# Fitting an antibody to a bacterial UPF0033 domain

An antibody that covers a greasy patch of protein must also deal with the charges around it. Burying hydrocarbon is favorable, but stripping water from a charged group is costly unless a partner takes its place. The site on this target, a bacterial UPF0033 domain-containing protein, posed that problem: its helices and loops set isoleucines, valines and prolines beside aspartates and lysines.

Target sequence: MTIPIHIHKLDTRGFLCPIPIIKLKKLVDGLDIEDGGKQIIKLYSDDPVSDVDVRAWCLDNGQELGGLEKKGKDFIFKIIVRI

Starting antibody Fv: VH: QVQLVQSGAEVKKPGSSVKVSCKASGGSISNSLVSWVRQAPGQGLEWMGWILAMYDSANYAQKFQGRVIITADESSNTAYMELNSLKSEDTAVYYCAKGDDGSSRSKGIPRGFDFGIWGQGTMVTVSS VL: DIVLTQTPLSLPVSLGDQASISCRSSQSLLLSDAYTLLHWYLQKPGQSPKLLIYKVSNRFSGVPDRFSGSGSGTDFTLKISRVEAEDLGVYFCSQGVRFNQITFGAGTKLELK

Backbone model:
Amino acid sequence: MTIPIHIHKLDTRGFLCPIPIIKLKKLVDGLDIEDGGKQIIKLYSDDPVSDVDVRAWCLDNGQELGGLEKKGKDFIFKIIVRI
Amino acid sequence: QVQLVQSGAEVKKPGSSVKVSCKASGGSISNSLVSWVRQAPGQGLEWMGWILAMYDSANYAQKFQGRVIITADESSNTAYMELNSLKSEDTAVYYCAKGDDGSSRSKGIPRGFDFGIWGQGTMVTVSS
Amino acid sequence: DIVLTQTPLSLPVSLGDQASISCRSSQSLLLSDAYTLLHWYLQKPGQSPKLLIYKVSNRFSGVPDRFSGSGSGTDFTLKISRVEAEDLGVYFCSQGVRFNQITFGAGTKLELK
């Protein structure tokens, strides 16, 4: 038996700090965790500060930054939600 | 063109609270990131927190977490900073401040930490 | 915390002198796009701070071209090519790299000898 995996796309391209972090927090706060499924967020950003801000947010909120892809100006963060 | 006008000076006793207002004109605060910065007499500048009213989202410097509340009333175009459990060390001039940034990739929310627009300051004196 | 250390704390000058103020960051402020959120302010006696330079080297609207900023990484400099009386006051550097931690240097007082 495998735990369900829920993947959420959050596209914040075109927004500057702190809006990507605000949107990330609101998404995480609204997650339905009742089925015990694994929650993964794919966060898209083109704000240069996102590398710093997303890392700081994950650390401050006990979330795991599972990966980062950079394609040109775009960042794609993989955030593994804990608890 | 945007101007920030703050409420008047206050004298407070230790243990009380103060709420300073910051009214904007020449632009809406709804999509503006508004910060509060204080300066004790003869001292440097200390950032306290920000609010982005359109998202009803505020964030605070760790030092003030639990004592400061930053709010906004979009209908009156006014931001507020409330500091609780006042101590003599809280004697300072309190400023509201915001940036203006016209990045072509932005959807109308400039990054607000290059503070180009400041209120006139509000002196808060805490004395026993 | 990102600590900004300004030197000197007091800078006595004569009018017409060149002035140079240093701001050193405890951590690199360089972002992946060479984007650096280091700013300079002037506060004249009895006034609110005024933005002079944003993002290291960009003069804010209305700032005379005798003001220039430079630097990268951890070391930043504000220069005034010819000090005028209106330039006297306290200069602060600031950084806004993290969304929840904006910090300022302690200030450099530019004053007449």
């Amino acid at each position: 038996m495998t735990i369900p995996i829920h993947i959420h796309k959050l596209d914040t391209r075109g927004f500057l700090c702190p809006i990507p972090i605000i949107k990330l927090k609101k998404l995480v706060d609204g997650l339905d965790i009742e089925d015990g499924g694994k929650q993964i967020i794919k966060l898209y950003s083109d704000d240069p500060v996102s590398d710093v801000d997303v890392r700081a947010w994950c650390l401050d909120n006990g979330q795991e930054l599972g990966g980062l892809e950079k394609k040109g100006k775009d960042f794609i963060f993989k955030i593994i939600v804990r608890i | 063109q945007v101007q920030l006008v703050q409420s008047g000076a206050e004298v407070k006793k230790p243990g009380s609270s103060v709420k300073v207002s910051c009214k904007a004109s020449g632009g809406s605060i709804s999509n503006s990131l508004v910060s509060w910065v204080r300066q004790a007499p003869g001292q440097g500048l200390e950032w306290m927190g920000w609010i982005l009213a359109m998202y009803d989202s505020a964030n605070y410097a760790q030092k003030f977490q639990g004592r400061v509340i930053i709010t906004a009333d979009e209908s009156s175009n006014t931001a507020y900073m409330e500091l609780n459990s006042l101590k003599s060390e809280d004697t300072a001039v309190y400023y509201c401040a915001k940036g203006d940034d016209g990045s072509s990739r932005s959807k109308g929310i400039p990054r607000g930490f290059d503070f180009g627009i400041w209120g006139q300051g509000t002196m808060v004196t805490v004395s026993s | 915390d990102i600590v900004l250390t300004q030197t000197p704390l007091s800078l006595p000058v004569s009018l017409g002198d060149q002035a140079s103020i240093s701001c050193r960051s405890s951590q690199s402020l360089l972002l992946s796009d060479a984007y650096t959120l280091l700013h300079w302010y002037l506060q004249k006696p009895g006034q609110s701070p005024k933005l002079l330079i944003y993002k290291v080297s960009n003069r804010f609207s209305g700032v005379p071209d005798r003001f220039s900023g430079s630097g990268s990484g951890t070391d930043f400099t504000l220069k005034i090519s010819r000090v005028e009386a209106e330039d006297l006051g306290v200069y602060f550097c600031s950084q806004g790299v993290r969304f929840n931690q904006i910090t300022f240097g302690a200030g450099t007082k530019l004053e007449l000898k």

Every structure here was computed, and every effect on binding was inferred from those models rather than measured. H: and L: mark the antibody's heavy and light chains, numbered sequentially along each, and unprefixed residues belong to the target. Each trial tested a mutation against the reference, the best design up to that point.

## Trial 1: H:W50V

For H:W50V, predicted binding to the target was far lower. The CDR-H2 tryptophan had rested against P18 and I22, and with valine the complex could not be modelled reliably. A small branched side chain probably could not replace the broad indole ring. The starting design remained the reference.

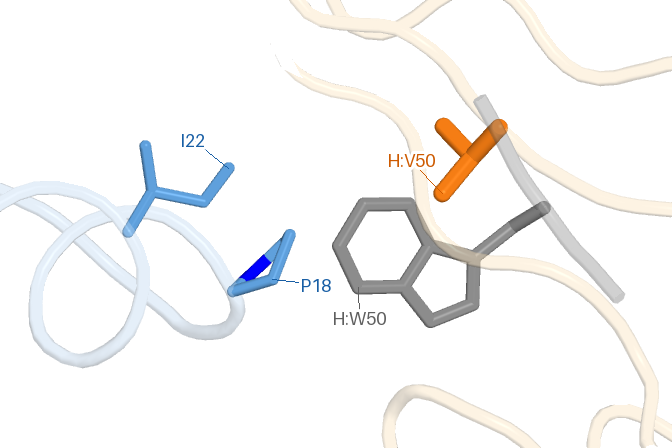
H:W50V beside target P18 and I22, with the old side chain in gray, the new one in orange and target residues in blue. Only one of the repeated predictions is pictured each time, with dashes for its possible hydrogen bonds; a bond that most other predictions lack is treated as absent in the text.

## Trial 2: H:W50F

H:W50F weakened predicted binding and was dropped. Phenylalanine still touched P18 but no longer reached I22. Together with the milder penalty than valine's, this suggested that an aromatic ring did part of the job, while spanning both residues took tryptophan.

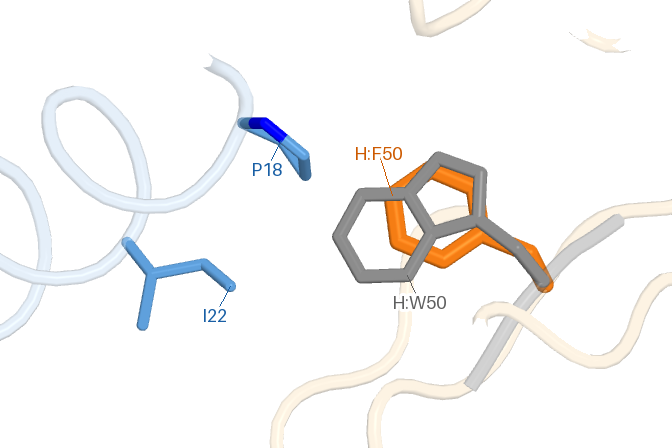
H:W50F with target P18 and I22.

## Trial 3: H:D101S

The change was H:D101S, and the modelled hold on the target was neither tighter nor looser. Neither side chain made lasting target contact from this CDR-H3 position, so the charge seemed to matter little. H:L52 lost touch with I19 at no evident cost. The reference stayed as it was.

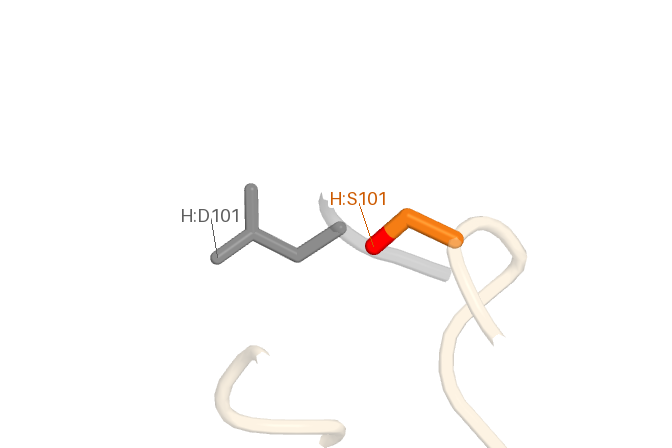
H:D101S, with the old binder overlaid on the new pose and no target residue near enough to draw.

## Trial 4: H:L33R

Introducing H:L33R decreased predicted affinity. The CDR-H1 leucine had leaned on P18, and the arginine variant gave no dependable pose. A long, charged side chain was plausibly a poor fit against the nonpolar proline ring, and leucine stayed.

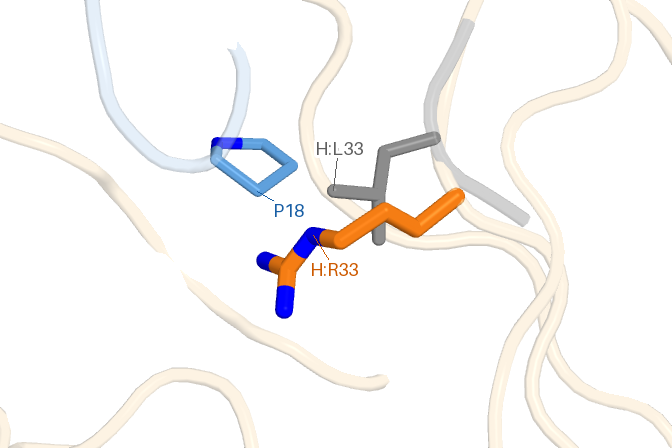
H:L33R with target P18.

## Trial 5: L:Y35N

Put simply, L:Y35N was predicted to leave the antibody sticking about as before. Asparagine gave up the CDR-L1 tyrosine's contacts with P48 and V49, and H:L52 again lost I19. Meanwhile, H:P110 met L16 and H:R111 formed a salt bridge with D53, perhaps offsetting those losses. The mutation was not adopted.

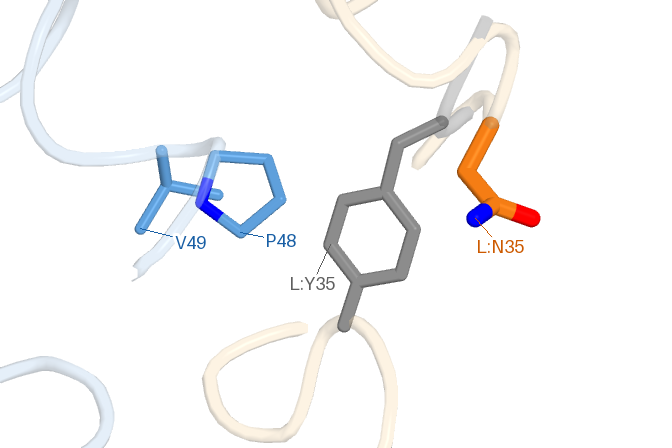
L:Y35N with target P48 and V49.

## Trial 6: H:G102P

The predicted consequence of H:G102P was strengthened binding, and this became the reference. The CDR-H3 glycine had made no persistent contact, whereas proline nestled against L16, P18 and I19. Its ring added hydrocarbon at a greasy spot and, by restricting the backbone, may also have steadied the loop.

Other contacts rearranged. H:P110 reached P48, and L:R98 reached V52 and A56, while H:K107 left F15, H:I109 left I19 and L:Y35 left V49.

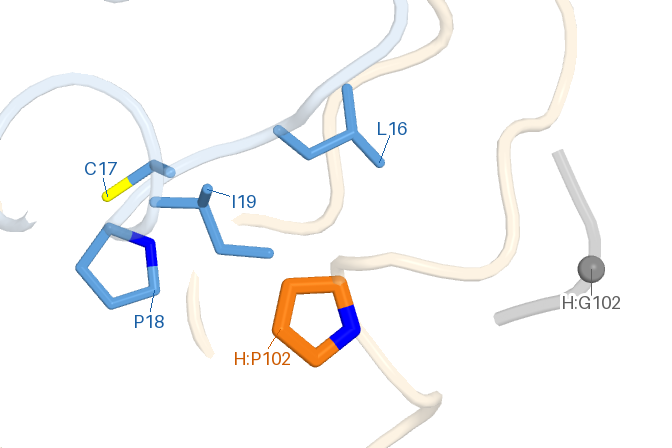
H:G102P with target L16, C17, P18 and I19, the old binder overlaid on the new pose.

## Trial 7: L:R98F

For L:R98F, computed binding was about steady. The CDR-L3 arginine had lain along V52 and A56 and paired with D60, and phenylalanine kept only V52. The pose shifted: H:P102 lost L16 and P18, and H:L52 lost I19, but H:I109 regained I19 while H:R111 touched C17 and bridged to D53. These exchanges may have cancelled out. Arginine was retained.

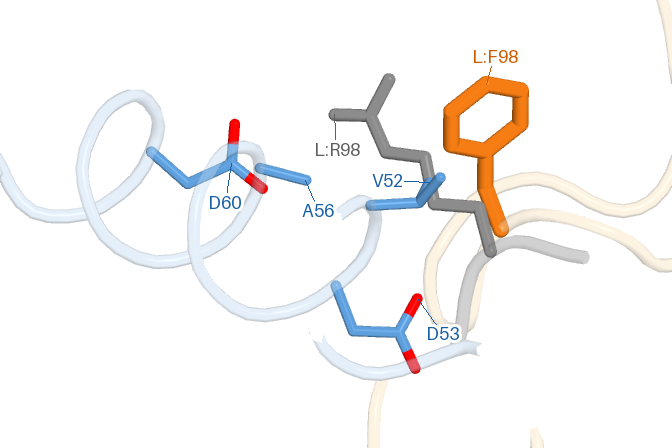
L:R98F with target V52, D53, A56 and D60.

## Trial 8: H:L33Y

H:L33Y greatly weakened predicted binding and was discarded. Where leucine had met P18, tyrosine left the complex without a trustworthy pose. Both replacements tried here were larger and more polar than leucine, hinting at a snug nonpolar space, though no dependable structure showed a clash.

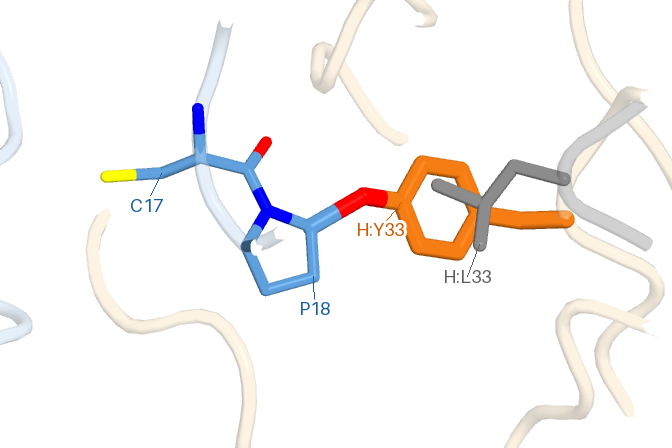
H:L33Y with target C17 and P18.

## Trial 9: L:F99Q

With the change to L:F99Q, the modelled hold on the target was looser. The CDR-L3 phenylalanine had fitted against I21, D53 and W57, with a backbone hydrogen bond to D53. Glutamine touched only P18 and I21. Elsewhere, L:N100 lost its hydrogen bond to D60, H:L52 lost I22 and H:P110 lost P48. The ring appeared to seat this loop in a way that a flexible amide could not, so the reference stood.

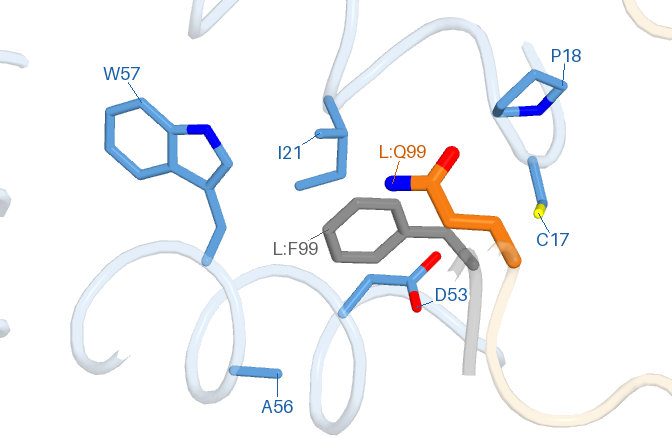
L:F99Q with target C17, P18, I21, D53, A56 and W57.

## Trial 10: L:L31Y

Introducing L:L31Y lowered predicted affinity, and it was set aside. In the reference, this CDR-L1 leucine touched P48 and V49. Tyrosine covered V49 and V52 and hydrogen-bonded to D53 and the V49 backbone. H:R111 also gained C17 and D53, and L:F99 gained A56.

However, CDR-H3 lost the contacts of H:P102 with L16, H:P110 with P48 and H:F113 with C17. The larger ring may have won its local bonds at the expense of the heavy chain's fit.

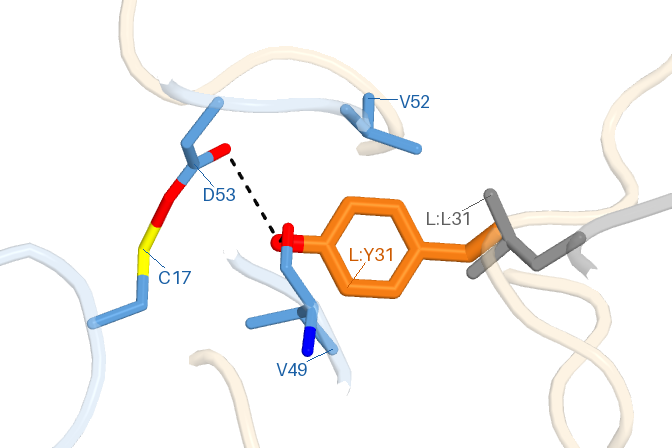
L:L31Y with target C17, V49, V52 and D53, the old binder overlaid on the new pose.

## Trial 11: H:S57T

Put simply, H:S57T made the antibody stick less tightly in the model. Threonine touched I22 from CDR-H2 just as serine had, so local contacts did not explain the result. Farther away, H:P110 lost P48, L:R98 lost V52 and L:D33 lost a salt bridge to K70. The extra methyl may have nudged the whole antibody. Serine stayed.

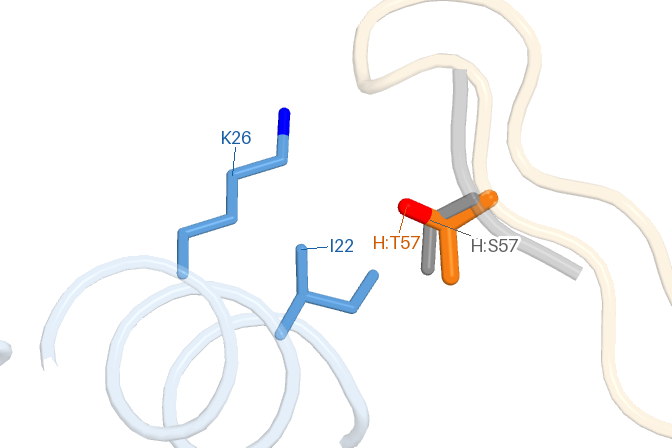
H:S57T with target I22 and K26.

## Trial 12: L:F99Y

The computed consequence of L:F99Y was stronger binding, making this the new reference. Tyrosine preserved the ring's contacts with I21, D53 and W57 and the backbone hydrogen bond to D53, and added a hydrogen bond to D60. Unlike glutamine, it supplied a polar group without sacrificing the aromatic surface, which likely suited this border between hydrocarbon and acid.

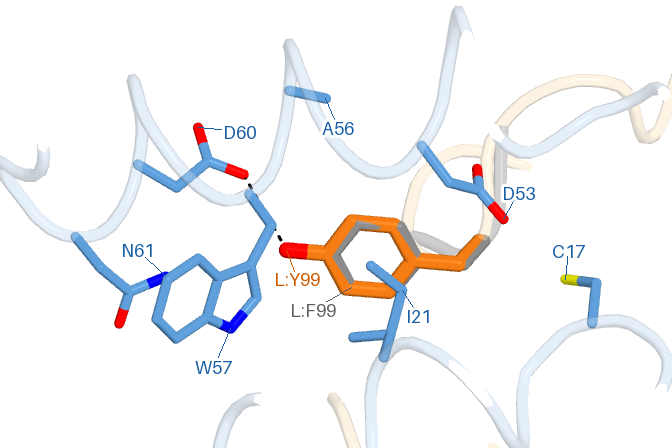
L:F99Y with target C17, I21, D53, A56, W57, D60 and N61.

## Trial 13: L:Y35T

For L:Y35T, predicted binding was higher, and the mutation was carried forward. The CDR-L1 tyrosine had by then been touching only P48, and threonine made no sustained target contact. L:D33 now met P48 while H:P110 left it, H:S103 reached F15, and H:R111 formed a salt bridge with D47.

The benefit therefore looked indirect. Asparagine had also removed this ring, with a neutral result, but in an earlier design. Tyrosine seemed dispensable, though the advantage could have come from threonine itself or from its combination with the intervening mutations.

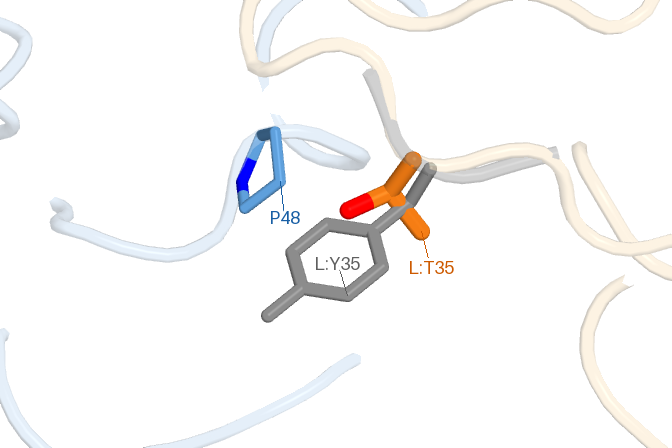
L:Y35T with target P48.

## Trial 14: H:S103Y

H:S103Y sharply weakened predicted binding and was rejected. The CDR-H3 serine had touched F15, but tyrosine found no stable contact. Next door, H:P102 lost its packing with L16 and P18 and its backbone-to-backbone hydrogen bond with L16. The bulky ring probably dislodged this stretch of the loop.

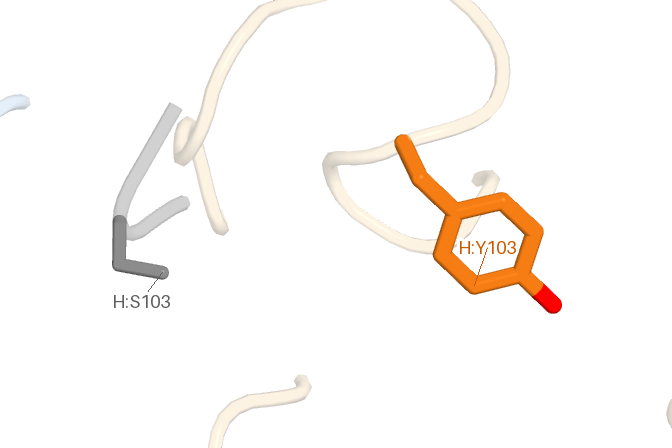
H:S103Y, with the old binder overlaid on the new pose and no target residue near enough to draw.

## Trial 15: L:Y99F

The change was L:Y99F, and the predicted hold on the target was looser. Phenylalanine kept I21, D53, W57 and the backbone hydrogen bond, but lacked tyrosine's bond to D60 and its contact with A56. This reversal supported the value of the hydroxyl in a second background, and tyrosine stayed.

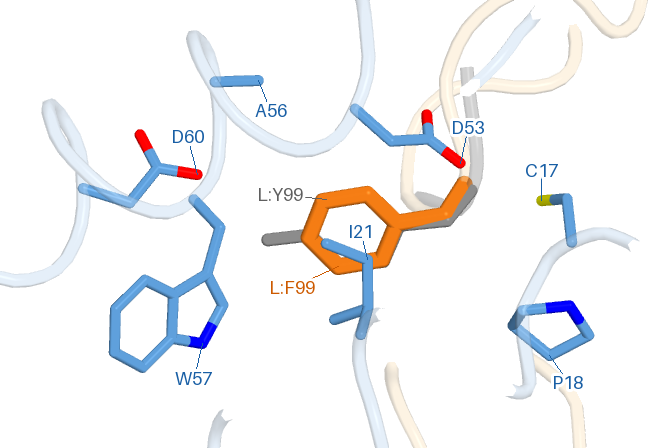
L:Y99F with target C17, P18, I21, D53, A56, W57 and D60.

## Trial 16: H:S57L

Introducing H:S57L greatly decreased predicted affinity, so the reference was unchanged. Leucine kept serine's contact with I22 and added K25. However, H:P102 lost L16, and H:R111 swapped its D47 salt bridge for one with D53 while touching C17. As with threonine, added bulk here seemed to disturb distant contacts.

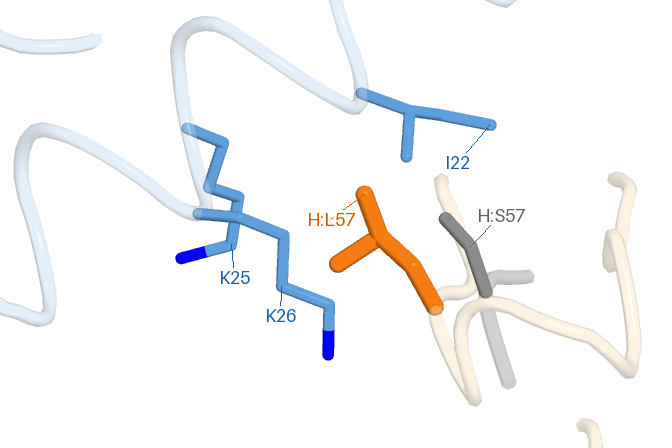
H:S57L with target I22, K25 and K26.

## The resulting antibody

The best design combined H:G102P, L:F99Y and L:Y35T. It was predicted to bind far better than the starting antibody, with a confidently modelled interface.

Final sequence: VH: QVQLVQSGAEVKKPGSSVKVSCKASGGSISNSLVSWVRQAPGQGLEWMGWILAMYDSANYAQKFQGRVIITADESSNTAYMELNSLKSEDTAVYYCAKGDDPSSRSKGIPRGFDFGIWGQGTMVTVSS VL: DIVLTQTPLSLPVSLGDQASISCRSSQSLLLSDATTLLHWYLQKPGQSPKLLIYKVSNRFSGVPDRFSGSGSGTDFTLKISRVEAEDLGVYFCSQGVRYNQITFGAGTKLELK

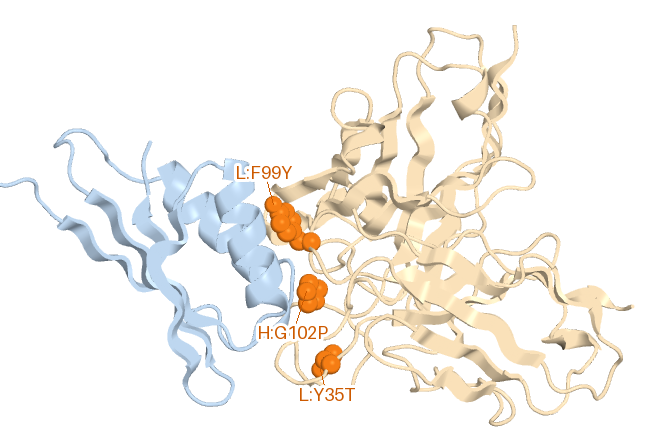
The final complex, with the target in pale blue, the antibody in pale orange and side chains that differ from the start as orange spheres.

## What this target wants

The predictions favored close nonpolar cover over L16, P18, I19 and I22. That meant a broad tryptophan at H:50, a leucine at H:33 and a compact proline at H:102, whose backbone also bonded to L16. H:L52 and H:Y55 completed this cover but were never varied.

On the helix bearing D53, W57 and D60, the models preferred tyrosine at L:99, with its ring against I21 and W57 and its hydroxyl available to D60. L:N100 also bonded to D60, and H:R111 paired with D47.

Around these anchors, the predictions favored modest side chains: serine at H:57 and H:103, leucine at L:31 and, in the final background, threonine at L:35. They argued against shrinking H:W50, losing the ring at L:99, placing large polar residues at H:33, or adding bulk that gained local contacts while pulling CDR-H3 away from L16.